Biochemist: This site on bacterial phosphoglycolate phosphatase mixes greasy helical side chains with charged residues and polar loops. A binder has to cover the former while finding partners for the polar groups it takes out of water.

The target sequence is: MWSYKIMSIDKARAVFFDWDGTLVDSFGFLHAAHNHVRGKLDLEPFSLEIFSTYFGQPREKLYTLLYGDRQAEARLFFERFVLDNHKDDLKPFECAKEILEWFKDQNIICGVVTNKKGDLVRAEIAHYGWDHLIDVVVGAGEAGEDKPSAKPLLKAIMDADLSDQHIEHIWFVGDTDNDLLCADAVGAKAILIVDHGKYTTLSAEHKVEKHFEDCKSFYDFLLQSAPNSLKAINE

The starting design, an 81-residue minibinder, is: MTRRRRMLMRMTMEELKELMADLMDTLKVLNEMLDEGDPDAKRLIKDNYQVQIDVLDVYEGKEEDMMPDEERRARRRRSWW

Computed backbone of the complex, before any changes:
């Protein structure tokens, strides 16, 4: 009985994560990348504050707004900057590693499901030294379709051999509507890591099982769920 | 092409949507079988996921066939920032 109660409280058996904006702080890197491109085009750099007014727009709209008829040239400079710098300059969020370590210590499978090129994500995982923390990676196009389609998450579930788990014990952690739609299309639990303003907007239109303001608050929640200590007391 | 794929190709998009809903409802029953220790439950859950993938493949193929060529190329663009 007591073991069931503790396991029932901590029901997650696998957690799949988005990458950029969820575990990895892509905003600062994108700011630097676009200011590099602006320098190449003899345009004034943006402050972080001004850049934030453009952040989150669809890529096509963003390039049109920032670069107009020079967007093809801008794209080439941007892609070169990413290839040259993503491993060194793209940093995980505070507590992102600790979240993954917590799940690993609980024998919970962790994977990454991202609309980013899989070779970039795998290179970043290796560079951070996280190969032992992430069991499965599904990158852009690797499932035949990207989020919000169910296919990349279904592929990740199949690759992780999770047919012996209830679908509601599989969590998807992300920061956009694509992540919420993908989780819902599979029937997995959606966890949203975004600021309160974005949470209010997204939760009005999408099912969100749990919300956290950032990785640090998610990690603090996990630490309060330290079942080994509770098991010892209750056993 | 598999026998399942050929059968799915003959279905309408509305029928494919209904099949997806049925597969998700069936998954609830399969989870109960799993809890009861049914020896076939794991295999049937795996089959359910594979059929969902096949349905999505066929459904998305039908959507693409209805798109103009330029929209189809734009849809293939990388979705990373």
């Amino acid at each position: 009985m007591w073991s069931y109660k503790i396991m029932s409280i901590d029901k997650a058996r696998a957690v799949f994560f988005d990458w950029d904006g969820t575990l990895v702080d892509s905003f600062g890197f994108l700011h630097a990348a676009h200011n590099h491109v602006r320098g190449k085009l003899d345009l004034e750099p943006f402050s972080l504050e001004i850049f934030s007014t453009y952040f989150g727009q669809p890529r096509e709209k963003l390039y049109t707004l920032l670069y107009g008829d020079r967007q093809a040239e801008a794209r080439l400079f941007f892609e070169r900057f990413v290839l040259d710098n993503h491993k060194d300059d793209l940093k995980p969020f505070e507590c992102a590693k600790e979240i993954l370590e917590w799940f690993k210590d609980q024998n919970i499978i962790c994977g990454v499901v991202t609309n980013k090129k899989g070779d970039l994500v795998r290179a970043e995982i290796a560079h951070y030294g996280w190969d032992h923390l992430i069991d499965v990676v599904v990158g852009a196009g690797e499932a035949g379709e990207d989020k919000p389609s169910a296919k990349p998450l279904l592929k990740a579930i199949m690759d992780a051999d999770l047919s012996d788990q209830h679908i509601e014990h599989i969590w998807f952690v992300g920061d956009t509507d694509n992540d919420l739609l993908c989780a819902d299309a599979v029937g997995a639990k959606a966890i949203l890591i975004v600021d309160h303003g974005k949470y209010t907007t997204l939760s009005a239109e999408h099912k969100v099982e749990k919300h956290f303001e950032d990785c640090k608050s998610f990690y603090d929640f996990l630490l309060q769920s330290a079942p080994n200590s509770l098991k010892a007391i209750n056993e | 092409m598999t026998r399942r794929r050929r059968m799915l190709m003959r279905m309408t998009m509305e029928e494919l949507k209904e099949l997806m809903a049925d597969l998700m409802d069936t998954l609830k029953v399969l989870n109960e079988m799993l809890d009861e220790g049914d020896p076939d439950a794991k295999r049937l859950i795996k089959d359910n996921y594979q059929v969902q993938i096949d349905v999505l493949d066929v459904y998305e193929g039908k959507e693409e066939d209805m798109m103009p060529d330029e929209e189809r190329r734009a849809r293939r663009r990388r979705s990373w920032w």

Structural biologist: All the structures and binding effects here are computed predictions, not laboratory measurements. At the start, the binder's third helix lies across target Lys151, Leu154 and Met158. Its second helix meets the target loop around His166, and its tail reaches a separate patch near target Leu30 and Phe78.

Biochemist: The first round puts arginine in place of Leu34. What is the net effect on binding?

Structural biologist: A large predicted loss, so the starting design remains the running best. Leu34, on the second helix, rests against target Asp164 and Gln165. With arginine, the binder cannot be placed reliably. Despite the nearby acid, a compact nonpolar side chain may fit better.

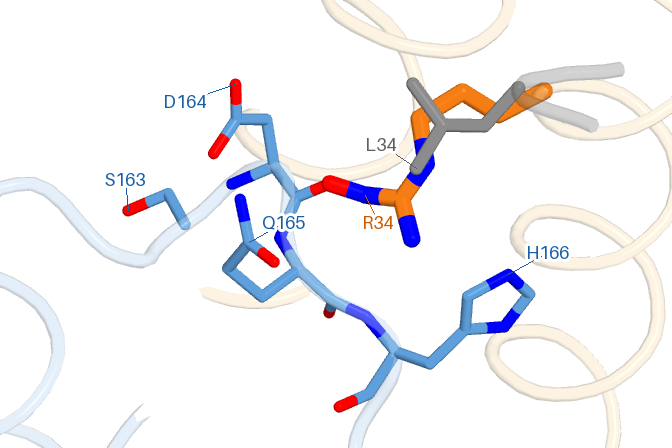
Arginine (orange) in place of binder Leu34 (gray), with target Ser163, Asp164, Gln165 and His166 in blue. The close-ups each come from a single predicted structure, whose polar contacts are dashed; a bond that most other predictions lack is treated as absent in the text.

Biochemist: Is the binder improved by arginine in place of Gln52?

Structural biologist: It appears so in the prediction, and this becomes the running best. Gln52, on the third helix, only grazes target Leu154. Arginine lies against that leucine and hydrogen-bonds to the backbone of target Ala185 and Val186. Its length probably lets it cover the greasy surface and still reach the carbonyls.

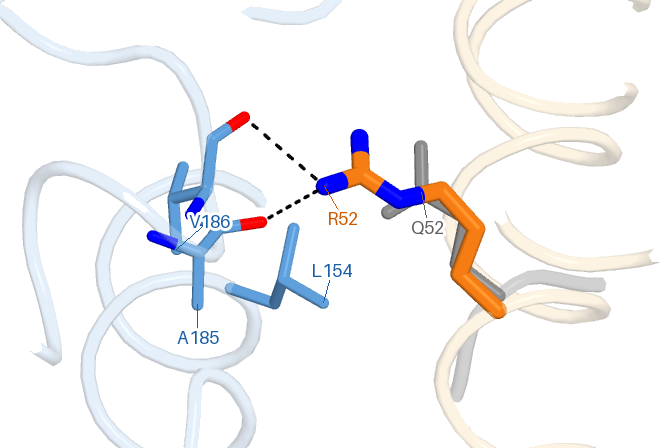
Arginine in place of binder Gln52, with target Leu154, Ala185 and Val186.

Biochemist: Do asparagine in place of Ile45 and lysine in place of Asp57 leave affinity intact?

Structural biologist: No, predicted affinity drops sharply. In the running best, Ile45 touches target Ser163 and Asp57 forms a salt bridge with target Lys151. The variant has no dependable docking. Facing lysine with lysine could be costly, but so could losing the isoleucine.

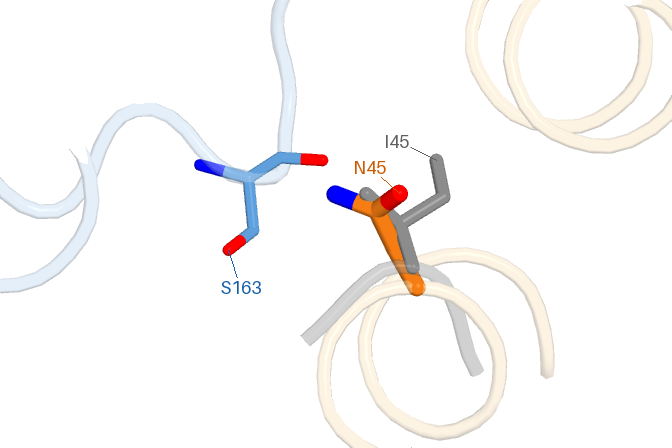
Asparagine in place of binder Ile45, overlaid on the earlier pose, with target Ser163.

Biochemist: Give me a call on glutamate in place of both Arg5 and Met9, plus glutamine in place of Asn31: keep, cut, or indifferent?

Structural biologist: Cut; modelled binding is much worse, with no convincing complex. Arg5 and Met9, on the first helix, have no stable target contact, while Asn31, on the second, leans on target His166. This round cannot separate their effects.

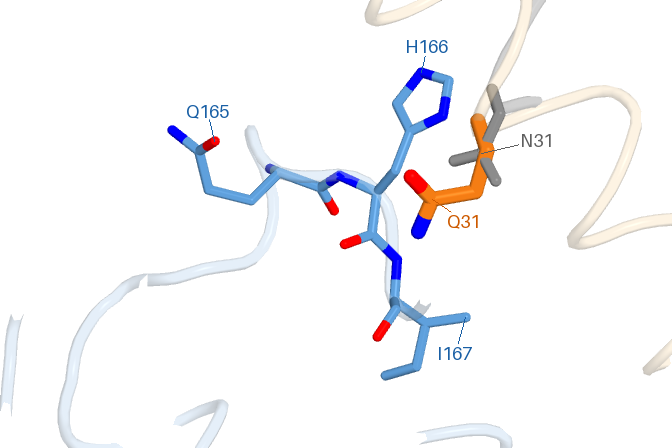
Glutamine in place of binder Asn31, overlaid on the earlier pose, with target Gln165, His166 and Ile167.

Biochemist: What is the net effect of glycine in place of Asn31, lysine in place of Arg77 and leucine in place of Arg78?

Structural biologist: A large computed loss, and the placement becomes uncertain. Glycine removes the side chain touching target His166 and may loosen the helix. Arg77, on the fourth helix, pairs with target Glu60 in the running best, while Arg78 has no steady partner there. No single change can be blamed.

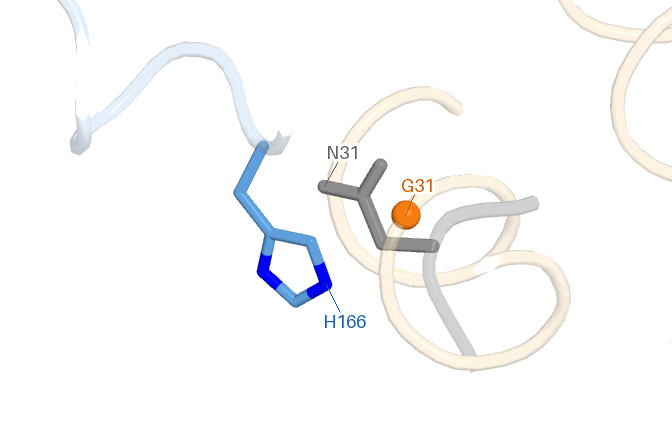
Glycine in place of binder Asn31, overlaid on the earlier pose, with target His166.

Biochemist: Is the binder improved by glutamine in place of Asn31 alone?

Structural biologist: It appears not; predicted binding worsens greatly. Glutamine keeps the amide and adds just a methylene, yet no trustworthy arrangement emerges. In this background, the extra length may disturb the fit against target His166.

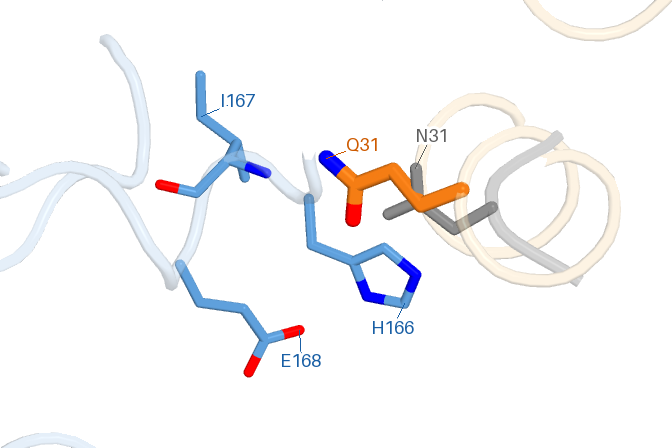
Glutamine in place of binder Asn31, overlaid on the earlier pose, with target His166, Ile167 and Glu168.

Biochemist: Does affinity survive leucine in place of Ile53 and glutamate in place of Asp57?

Structural biologist: No, expected affinity falls steeply. Ile53 sits on target Leu154, near the bridge from binder Asp57 to target Lys151, and the variant cannot be positioned with confidence. Both changes preserve chemical character, so shape or reach presumably matters at one or both positions.

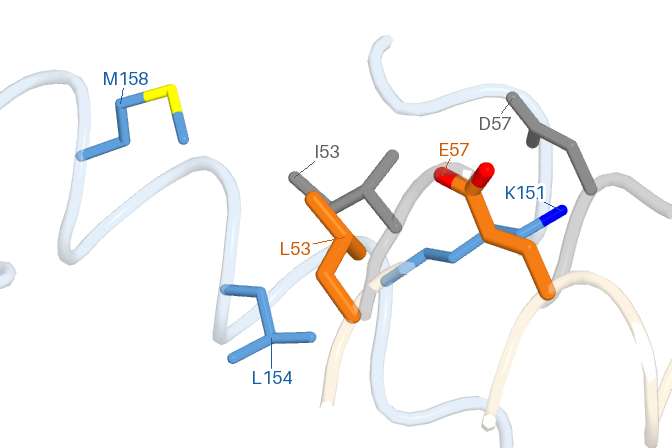
Leucine and glutamate in place of binder Ile53 and Asp57, with target Lys151, Leu154 and Met158.

Biochemist: Keep or cut glutamine in place of Asn31, arginine in place of Lys46 and histidine in place of Trp81?

Structural biologist: Keep; predicted binding improves, and all three enter the running best. Gln31 still touches target His166 and adds hydrogen bonds to target Glu168 and the Ile167 backbone. Arg46 retains the contact with target Met158 and also bonds to its backbone.

At the tail, Trp81 nestles among target residues including Phe29, Leu30 and Phe78, with hydrogen bonds to target Asp20 and Arg59. Histidine only brushes that region, while binder Trp80 settles onto target Leu30. Since Gln31 alone fares badly, its effect seems to depend on the accompanying changes.

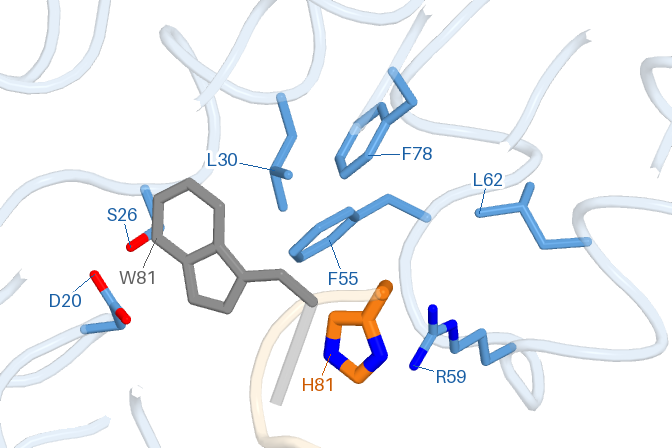
Histidine in place of binder Trp81, with target residues including Asp20, Leu30, Arg59 and Phe78.

Biochemist: What is the net effect of putting tryptophan back in place of His81?

Structural biologist: A large predicted loss. Tryptophan recovers its packing and its bonds to target Asp20 and Arg59. Binder Arg77 also bridges to target Glu60, and binder Ser79 bonds to the backbone of target Asn115, though binder Gln31 loses its bond to target Glu168. This isolates histidine as the favored residue here, which the contacts do not readily explain.

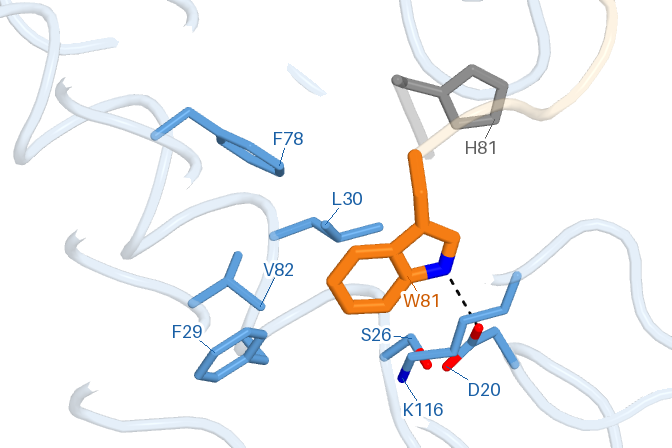
Tryptophan in place of binder His81, the old binder overlaid on the new pose, with target Asp20, Phe29, Leu30 and Phe78.

Biochemist: Is the binder improved by lysine in place of Arg46, alanine in place of Val51 and tryptophan in place of His81?

Structural biologist: It appears not; computed binding is far weaker. Lys46 trades target Met158 for a salt bridge to target Asp161 and contact with Ser163. Binder position 51 has no steady partner either way. Tryptophan again fills its patch, and the bond to target Glu168 again disappears. The tryptophan alone could account for the loss.

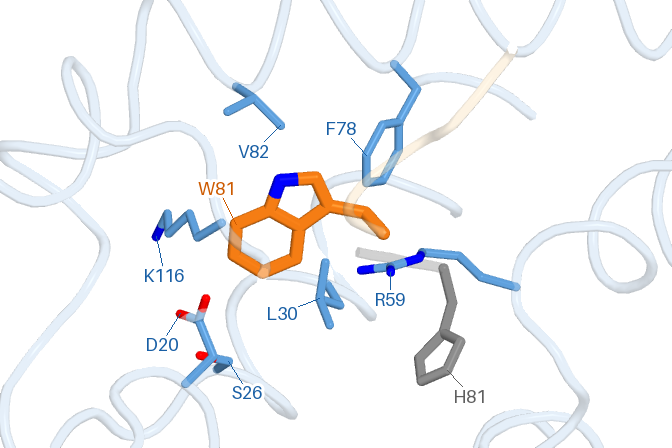
Tryptophan in place of binder His81, with target residues including Asp20, Ser26, Leu30 and Val82.

Biochemist: Is affinity intact with asparagine in place of Gln31, glutamine in place of Arg52 and tryptophan in place of His81?

Structural biologist: No, modelled affinity drops a long way. Asn31 touches target His166 without glutamine's hydrogen bonds, and Gln52 gives up arginine's backbone bonds, scarcely reaching target Leu154. The binder shifts, bringing its Leu34 against target Gln165. Tryptophan regains its contacts, but any of the three changes may contribute to the drop.

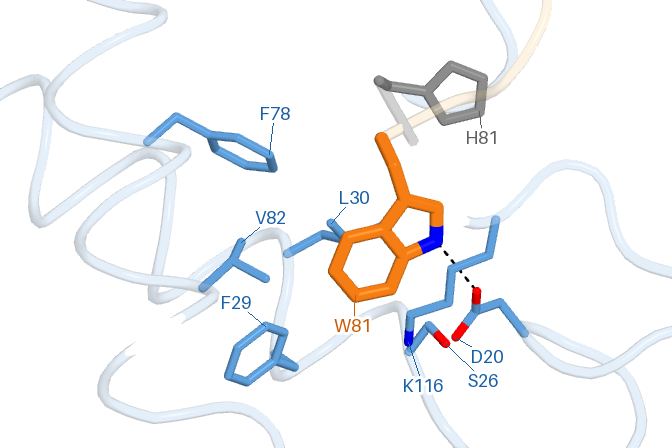
Tryptophan in place of binder His81, with target residues including Phe29, Leu30, Phe78 and Lys116.

Biochemist: What is your call on alanine in place of Val51 with tryptophan in place of His81?

Structural biologist: Cut; predicted binding worsens. Ala51, like valine, makes no lasting contact. Tryptophan returns to its patch, while binder Gln31 loses target Glu168 and binder Lys42 loses target Asp164. The setback is milder than with tryptophan alone, for no reason evident in the contacts.

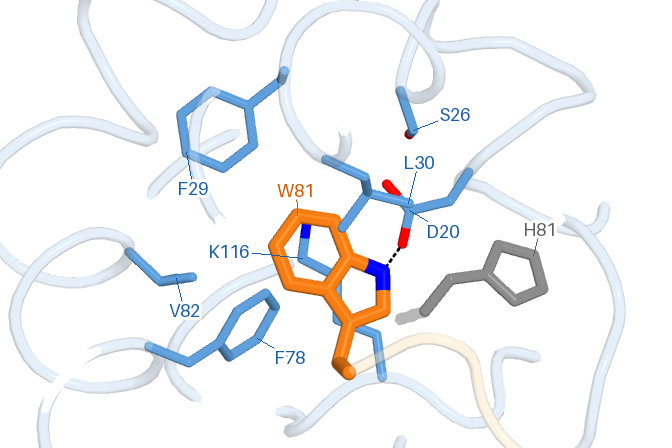
Tryptophan in place of binder His81, the old binder overlaid on the new pose, with target Asp20, Leu30, Phe78 and Val82.

Biochemist: What is the net effect of phenylalanine in place of Gln31 and valine in place of Ile53?

Structural biologist: A large expected loss, without a reliable complex. A phenyl ring cannot reproduce glutamine's hydrogen bonds to target Ile167 and Glu168, and valine offers less surface to target Lys151 and Leu154. Either could be responsible.

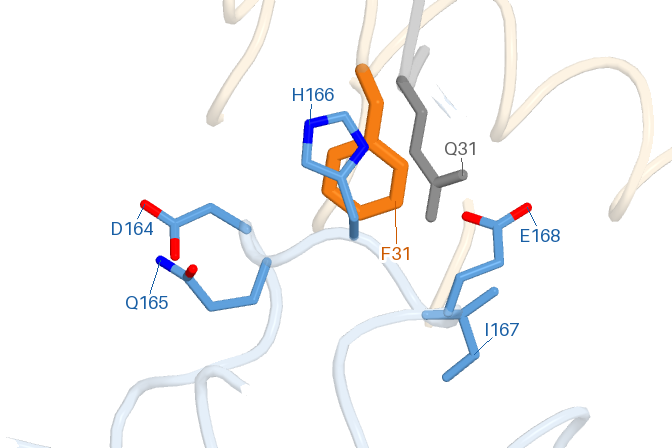
Phenylalanine in place of binder Gln31, with target Asp164 through Glu168.

Biochemist: Does phenylalanine in place of Gln31 improve the binder when paired with isoleucine in place of Leu56?

Structural biologist: It appears not; predicted binding is much poorer, and the docking is unresolved. Leu56 covers target Ala150 and Lys151, and isoleucine's branching might spoil that fit. The recurring phenylalanine is suspect, though neither round isolates it.

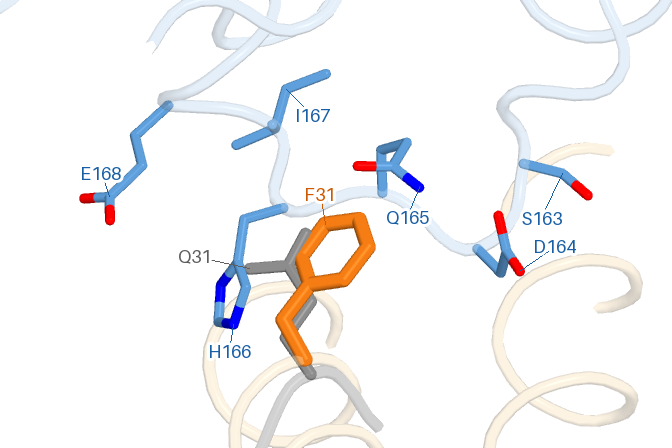
Phenylalanine in place of binder Gln31, with target Ser163 through Glu168.

Biochemist: Do tyrosine in place of Ile53 and lysine in place of the binder's Glu60 leave affinity intact?

Structural biologist: Predicted affinity actually increases, and both join the running best. Tyr53 keeps isoleucine's contacts with target Lys151 and Leu154, extends to Met158 and Ala143, and hydrogen-bonds to that alanine's backbone. Lys60 gives up a hydrogen bond to target Ser149 and a salt bridge to target Lys151, but touches target Glu145 without glutamate's like-charge conflict.

Elsewhere, binder Gln50 meets target Met158 and the backbone of binder Arg46 bonds to target Ser163, while the bond to target Glu168 is lost. Wider packing, relieved repulsion or both may explain the gain.

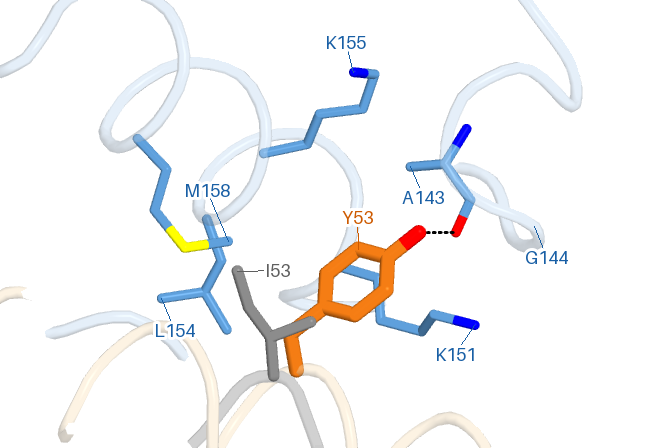
Tyrosine in place of binder Ile53, with target residues including Ala143, Lys151, Leu154 and Met158.

Biochemist: Keep or cut tyrosine in place of Gln31, methionine in place of Arg46 and leucine in place of Trp80?

Structural biologist: Cut; computed binding worsens greatly, and no credible placement remains. The changes replace the amide bonding to target Ile167, the arginine lying on target Met158 and the ring covering target Leu30. Their separate costs are unknown.

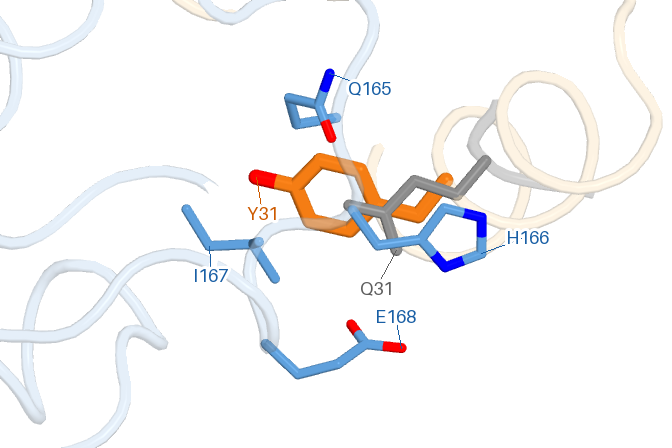
Tyrosine in place of binder Gln31, overlaid on the earlier pose, with target Gln165 through Glu168.

Biochemist: Which design comes out best overall?

Structural biologist: The one carrying Gln31, Arg46, Arg52, Tyr53, Lys60 and His81. It is predicted to bind far better than the start, with a confidently modelled interface.

Its sequence is: MTRRRRMLMRMTMEELKELMADLMDTLKVLQEMLDEGDPDAKRLIRDNYQVRYDVLDVYKGKEEDMMPDEERRARRRRSWH

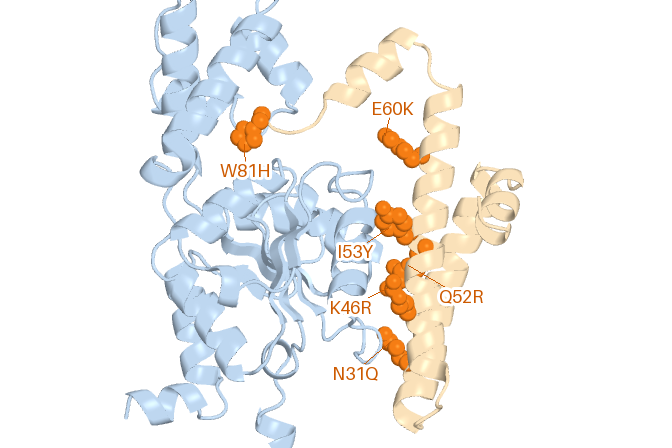
The final complex, with the target pale blue, the binder pale orange and side chains that differ from the start as orange spheres.

Biochemist: So what does this target want from a binder?

Structural biologist: The predictions favor a helix that covers target Leu154 and Met158 with long or aromatic side chains: Arg46, Tyr49, Arg52 and Tyr53, the last two also bonding to target backbone. Around these, they favor keeping Leu56 and Asp57 by target Lys151 and Lys42 by target Asp161. Lys60 beside target Glu145 is supported only together with Tyr53.

Against the target's His166 loop, the favored design offers nonpolar Leu27 and Leu34, acidic Asp35 and an amide at position 31, where glutamine is preferred only alongside Arg46 and His81. Its tail has Trp80 on target Leu30 and His81 on target Phe78.

The predictions discourage arginine at binder position 34 and, from combined changes only, glycine or aromatic rings at 31 and replacing Asp57. They also disfavor restoring tryptophan at 81, however extensive its contacts look.